The target is the UPF0102 protein FKZ61_12775 from Chloroflexota.

Target sequence: MPRDPRRSLGKTGEDLAAAHLTEAGLTILDRNWRCPAGEIDLVAQEMAPDFSRNGEPTPWLVLVEVRTRRGTHFGTALQSVTPRKQAKLREVAEHYVQQQGWTGPWRIDVVAIQMDRQGRLQAVEHIRHAVGGI

Starting minibinder sequence: MRLKFSPSEKKKLKKIYKELGLKEEDVPDSYESDYSKVLKKVISIMDKVAGIGLNQFLEMSDEEAEKASKYVAKKKKEI

Here is the predicted structure of the unmutated complex.
């Protein structure tokens, strides 16, 4: 089936987020992962310190929520992830972790993508451990 | 949503302030206090030099937060 020439704002932002994560050294493991409880935009892995192990570099599973804005919208990325949304993200992330049998450390990040009206990248904000209670 | 720091969380923030040569009494009561400019700089340093997030840091044990604070200070000196 031919590709729809119109792309959703969320899909374009996801591509930019994936590129940002890859440039930062993370490895993308999954995109648009779904389960009955919801979905995860991106799943990645990176080597990062684990302070329960004296800061030893350890593989972390990173579950990523992508937030996309276009136009003159200004930095409210953290405010756009409400406590209700955070709880949903934790629930879905736990399903992923359980399904993969992951026993190492894991976290939920937010990547906020700001684009101009022409769809050009203006800013990327990567908030590590954006969702607490893990 | 506003982040108000518990006594335990403030204790951890005092550790990283001390390791970075900052005044421990400058640790704010919340993320959005008038004195949060210093805190935002500390958060930026933790992220840029060590990839440590604020939530991650505040949820660590006291022992882990002490190790993380020293790690951040060490990494900052290496740049």
């Amino acid at each position: 089936m031919p590709r729809d020439p119109r792309r959703s704002l969320g899909k374009t932002g996801e591509d930019l987020a994936a590129a940002h994560l890859t440039e930062a050294g993370l490895t993308i493991l999954d995109r648009n992962w779904r389960c009955p409880a919801g979905e995860i935009d991106l799943v990645a892995q990176e080597m990062a310190p684990d302070f329960s192990r004296n800061g030893e570099p350890t593989p972390w599973l990173v579950l990523v929520e992508v937030r996309t804005r276009r136009g003159t919208h200004f930095g409210t990325a953290l405010q756009s992830v409400t406590p209700r949304k955070q709880a949903k993200l934790r629930e879905v992330a736990e399903h992923y972790v359980q399904q993969q049998g992951w026993t190492g450390p894991w976290r939920i990040d937010v990547v906020a993508i700001q684009m101009d009206r022409q769809g050009r990248l203006q800013a990327v904000e990567h908030i590590r451990h954006a969702v607490g209670g893990i | 949503m506003r982040l108000k720091f518990s006594p335990s969380e403030k204790k951890k923030l005092k550790k990283i302030y001390k390791e970075l040569g900052l005044k421990e009494e400058d640790v704010p009561d919340s993320y959005e206090s008038d004195y949060s400019k210093v805190l935002k700089k500390v958060i930026s340093i933790m992220d840029k030099v060590a990839g440590i997030g604020l939530n991650q840091f505040l949820e660590m044990s006291d022992e882990e937060a002490e190790k993380a604070s020293k790690y951040v200070a060490k990494k900052k000196k290496e740049i």

Every structure and binding effect described here is predicted by computation rather than measured in a laboratory.

Would you expect a gain or a loss in binding from A to Y at position 50 together with I to K at position 52? The prediction is a loss, so the starting design remains the incumbent. Binder A50, in helix 2, only grazes target P49, while binder I52, in the following loop, rests against target F51. The new design cannot be placed reliably on the target. Tyrosine may be too bulky, or lysine's charge may be a poor partner for an aromatic ring, but the two effects cannot be separated.

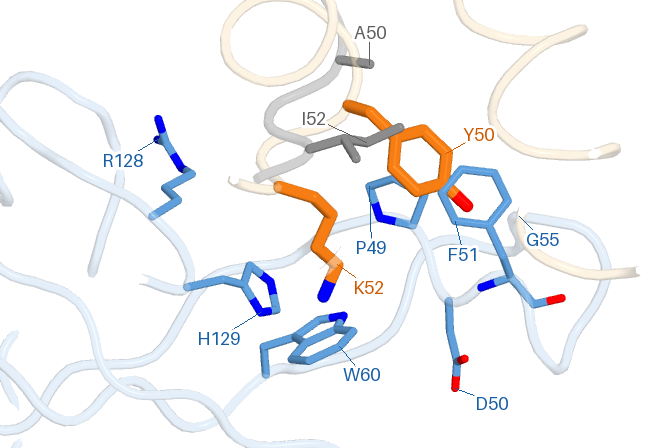
A to Y at 50 and I to K at 52, laid onto the earlier pose near target P49, F51 and R128, with old side chains gray, new ones orange and target residues blue. In every panel, a dashed line is a polar contact in that particular model; the text counts only contacts that most of the models share.

How does E to Y at position 32 change affinity for the target? It probably leaves it about the same, and the substitution is not kept. The binder's loop glutamate has no lasting contact with the target. Tyrosine lies against target Q79 and hydrogen-bonds to it, and binder M1 also comes to touch target L78. Added contacts, then, need not improve a design.

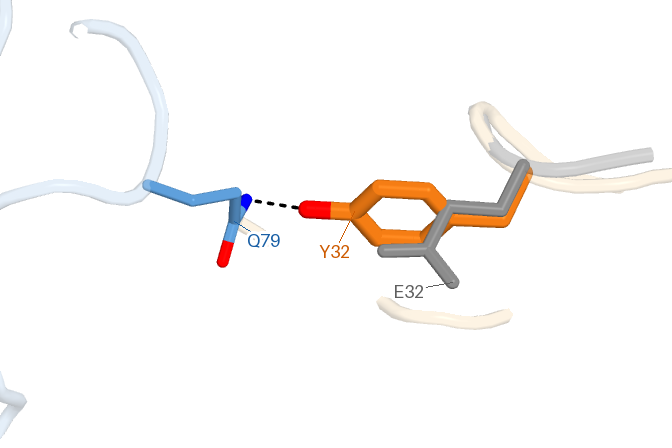
E to Y at position 32, with target Q79.

Is binding lost with L to F at position 54? No, it is predicted to improve, and this design becomes the incumbent. Neither leucine nor phenylalanine at this spot in binder helix 3 makes steady contact with the target, so the contacts do not explain the gain. The larger ring might support the helix that presents binder N55 and Q56 to target H129, but that is conjecture.

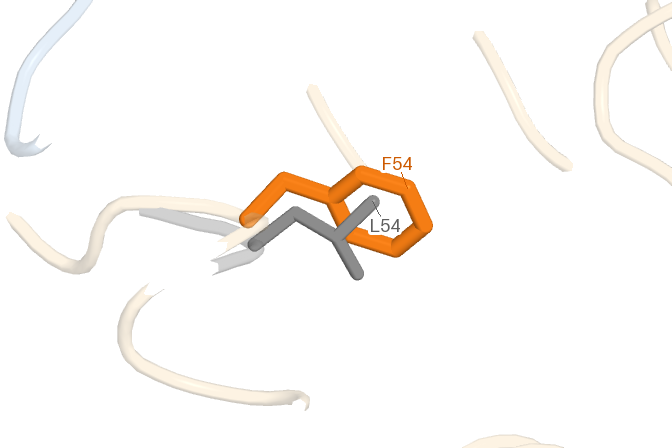
L to F at position 54, with no target residue close enough to draw.

Does Y to F at position 71 reduce how well the binder holds the target? No, the modelled hold is essentially unaffected, and the incumbent keeps its tyrosine. In binder helix 4, either ring sits against target P49 and F51. With phenylalanine, binder E64 also gains a hydrogen bond to the backbone of target S52. The substitution removes only a hydroxyl group, which suggests that the ring does the useful work here.

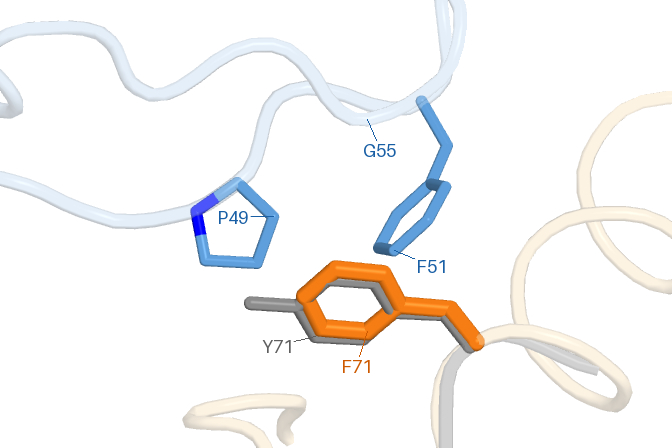
Y to F at position 71, with target P49, F51 and G55.

How does a design with M to S at position 1 and L to M at position 39 compare with the incumbent? It probably outperforms it, and both substitutions are carried forward. Neither the binder's first residue nor position 39, in helix 2, engages the target before or after. Elsewhere, binder D47 now nestles against target R128 and hydrogen-bonds to it through its own backbone. That closer fit may explain the gain, though neither substitution can be credited individually.

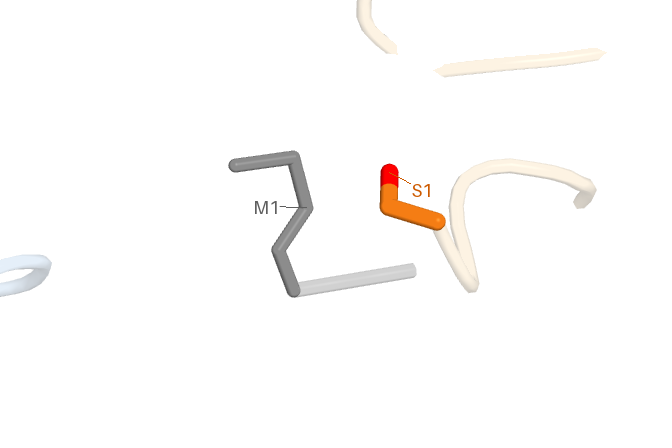
M to S at position 1, with the old binder laid onto the new pose and no target residue close enough to draw.

Which is expected to bind more strongly, the incumbent or a design with A to Y at position 68? The incumbent, by a wide margin. Binder A68, in helix 4, sets its methyl group against target F51, which is also surrounded by binder I52, M60, E64 and Y71. With tyrosine, no dependable binding arrangement emerges. A large ring probably cannot fit where the target's own ring needs to sit.

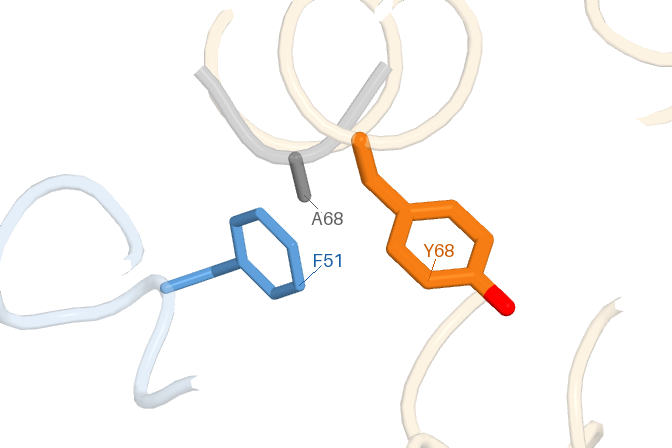
A to Y at position 68, with target F51.

Would you call A to I at position 68 a gain or a loss for binding? Seemingly a large loss, and alanine stays. Isoleucine is nonpolar and smaller than tyrosine, yet alanine's contact with target F51 again gives way to an uncertain placement of the binder. Isoleucine branches close to the backbone, so it may crowd the ring or sit awkwardly in the helix.

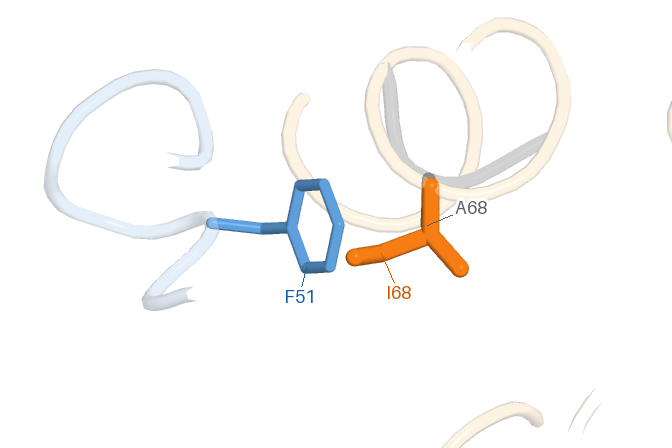
A to I at position 68, laid onto the earlier pose beside target F51.

What does A to L at position 68 do to affinity? It probably lowers it sharply, so the incumbent stands. Leucine is comfortable in helices and branches farther out, but it too leaves the model without a convincing complex. Size is what all three replacements share. The likeliest reading is that target F51 lies so close to binder helix 4 that there is room for little more than a methyl group.

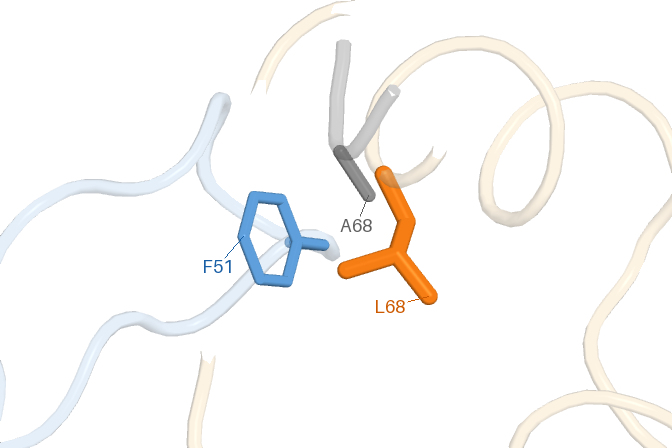
A to L at position 68, with target F51.

Is binding lost with G to K at position 51? No, a large gain is predicted, and this design takes over as the incumbent. The binder's loop glycine, lacking a side chain, only brushes target R128. Lysine stretches along target E46, A48 and R128 and hydrogen-bonds to the backbone of target M47. Its long hydrocarbon stem can cover surface that glycine leaves bare, while its amino tip can donate a hydrogen bond, a pairing that appears to suit this patch.

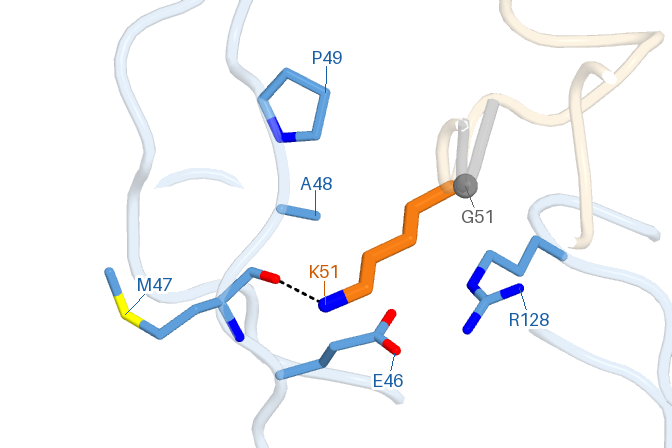
G to K at position 51, with target E46, M47, A48, P49 and R128.

Does Q to T at position 56 loosen the binder's hold? Yes, the computed hold is greatly reduced, and glutamine is retained. Both residues, in binder helix 3, touch target H129 and hydrogen-bond to it. Elsewhere, binder K51 gains a salt bridge with target E46, but binder D47 no longer lies snugly against target R128, and binder K48 loses a hydrogen bond to the backbone of target H126. Perhaps the shorter, branched threonine reaches H129 only by shifting the binder, although these changes do not clearly account for so large a drop.

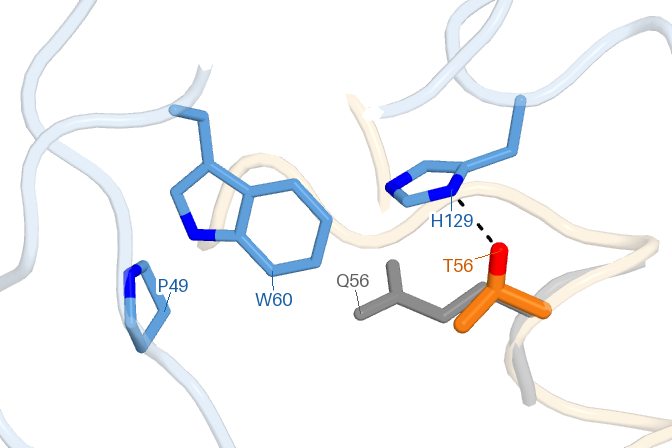
Q to T at position 56, with target P49, W60 and H129.

How does K to S at position 51 measure up against the incumbent? It probably falls far short, and lysine stays. Serine only skims target E46, A48, P49 and R128, and the hydrogen bond to the backbone of target M47 disappears. Binder D47 also loses its close fit against target R128 and its bond to that residue's backbone, while binder K48 lets go of target H126. Since glycine and serine both fare much worse than lysine, reach seems to matter here.

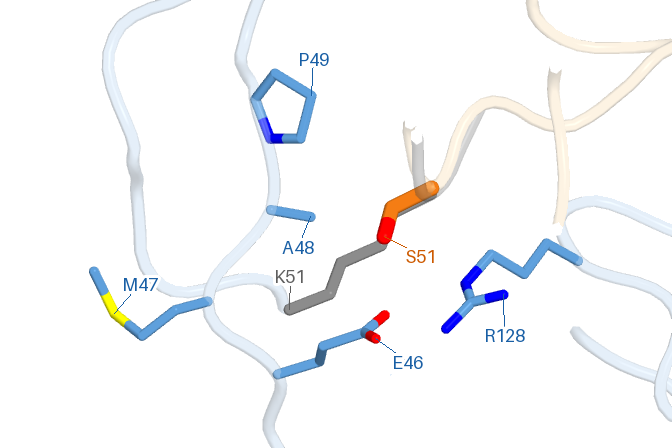
K to S at position 51, with target E46, M47, A48, P49 and R128.

Which should bind more strongly, the incumbent or a design with E to I at position 59? The incumbent is predicted to be stronger, and it stays. Binder E59, in helix 3, lies over target G132 and hydrogen-bonds to the backbone of target G133. Isoleucine gives up both contacts for a faint touch on target I134. Glycines leave their backbone accessible, which plausibly favors a polar partner over a side chain that cannot form hydrogen bonds.

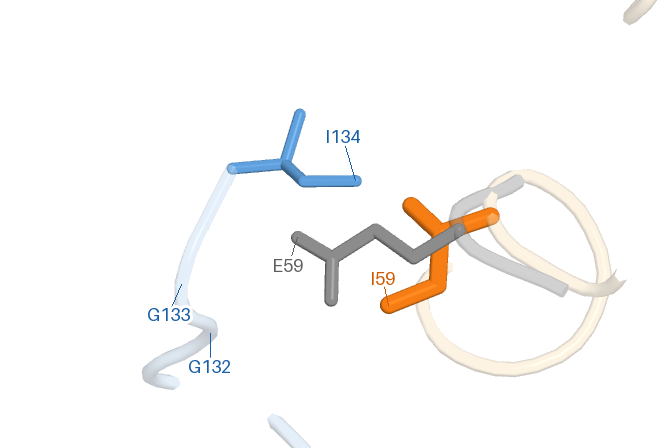
E to I at position 59, with target G132, G133 and I134.

In your view, is E to L at position 64 a gain or a loss for binding? Seemingly a heavy loss, and it is not adopted. Binder E64, in helix 4, leans against target F51 and S52, whereas the leucine design has no trustworthy placement. Glutamate may suit this spot because its unbranched stem can meet the ring while its charged end stays near water. A nearby aromatic residue does not guarantee that a more hydrophobic side chain will help.

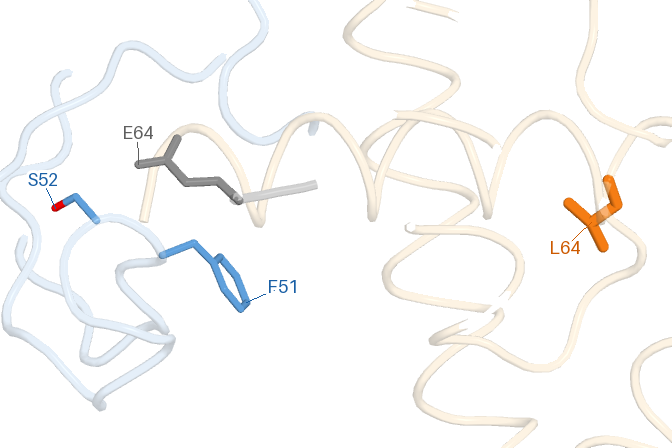
E to L at position 64, laid onto the earlier pose beside target F51 and S52.

How is affinity affected by Y to F at position 31 combined with S to D at position 33? It is probably about unchanged, and neither substitution is kept. Both lie in a binder loop. Position 31 has no regular target contact with either ring, and aspartate gives up serine's faint contact with target T76 and Q79. Binder K48 also loses its hydrogen bond to the backbone of target H126, which suggests that this bond is dispensable.

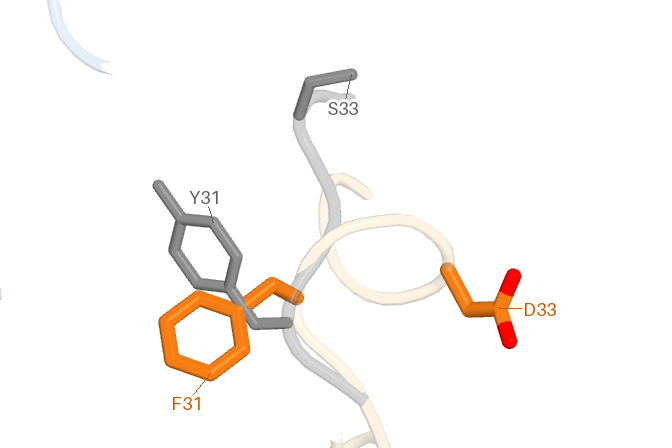
Y to F at 31 and S to D at 33, with the old binder laid onto the new pose and no target residue close enough to draw.

Is binding lost with S to Q at position 33 alone? No, it is predicted to be preserved, though without a gain the incumbent stays. Despite its greater length, glutamine finds no stable partner in place of serine's glancing contact with target T76 and Q79. Together with the results at positions 31 and 32, this suggests that the loop contributes little to the interface.

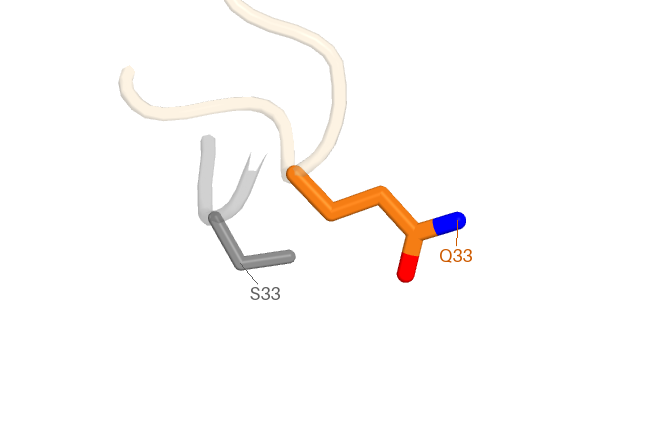
S to Q at position 33, with the old binder laid onto the new pose and no target residue close enough to draw.

Does D to Q at position 47 weaken the hold on the target? No, the modelled hold is much the same, and aspartate remains. Binder D47, in helix 2, forms a salt bridge with target R128. Neutral glutamine cannot, but it keeps the close fit and the hydrogen bonds involving both residues' backbones. Binder K48 again loses its bond to target H126. Fit and hydrogen bonding at R128 therefore appear to matter more than charge pairing.

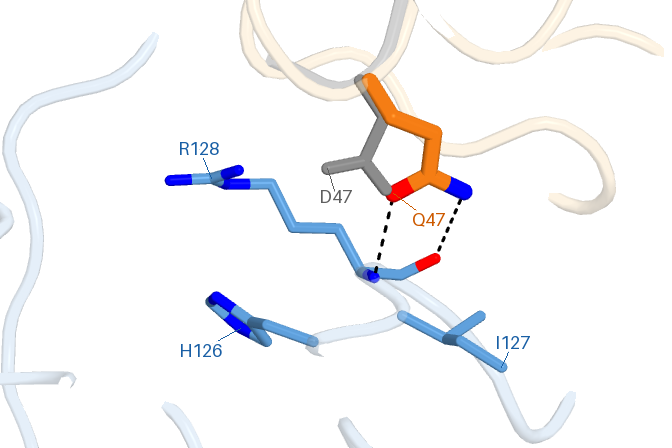
D to Q at position 47, with target H126, I127 and R128.

How does a design with G to Y at position 53 and E to D at position 59 compare with the incumbent? It probably performs far worse, and both substitutions are dropped. Binder G53 is a loop residue in light contact with target R128 and H129, while binder E59 reaches target G132 and G133. After the change, the binder's position cannot be predicted with confidence. Tyrosine might crowd the target or distort the loop, and aspartate might be too short to reach G133, but neither is tested alone.

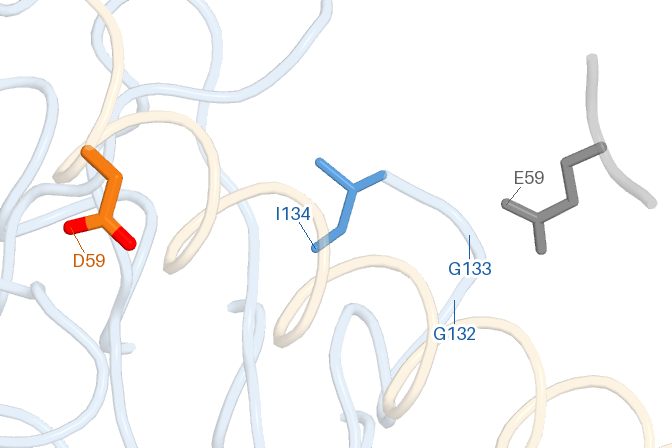
E to D at position 59, laid onto the earlier pose beside target G132, G133 and I134.

The best design overall carries M to S at position 1, L to M at position 39, G to K at position 51 and L to F at position 54. It is predicted to bind far better than the starting design, with a confidently modelled interface.

Final sequence: SRLKFSPSEKKKLKKIYKELGLKEEDVPDSYESDYSKVMKKVISIMDKVAKIGFNQFLEMSDEEAEKASKYVAKKKKEI

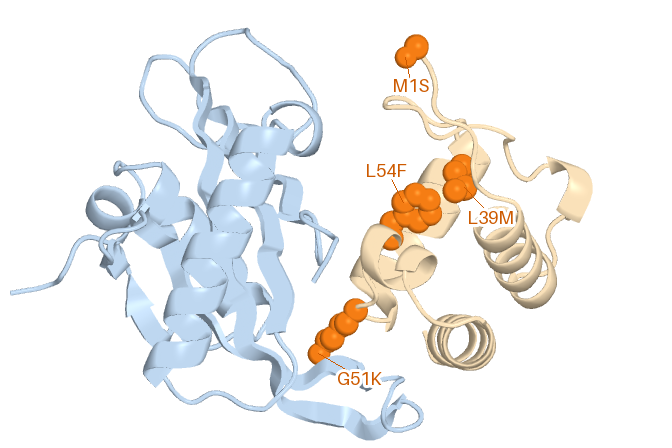
The whole final complex, with the target pale blue, the binder pale orange and the side chains that differ from the start shown as orange spheres.

What does this target want from a binder? The predictions favor a close-fitting cradle for target F51, built from binder I52, M60, E64, A68 and Y71. Position 68 should stay small, position 64 prefers glutamate to leucine, and position 71 accepts either tyrosine or phenylalanine. Beside them, binder K67 hydrogen-bonds to target N54, though its importance is untested.

Along target E46 to A48 and R128, the predictions favor a long lysine at binder position 51 and a hydrogen-bonding residue at 47, which need not be charged. Along target H129 to G133, they favor the reach of binder Q56 and E59, while the untested binder N55 bonds to the target backbone. Away from the interface, binder F54 and the pairing of S1 with M39 appear to help indirectly.

The changes to avoid, by these predictions, are bulk at binder position 68, short side chains at 51, threonine at 56, isoleucine at 59 and leucine at 64, along with the combinations Y50 with K52 and Y53 with D59. The substitutions tried at binder positions 31 to 33 offer no predicted advantage.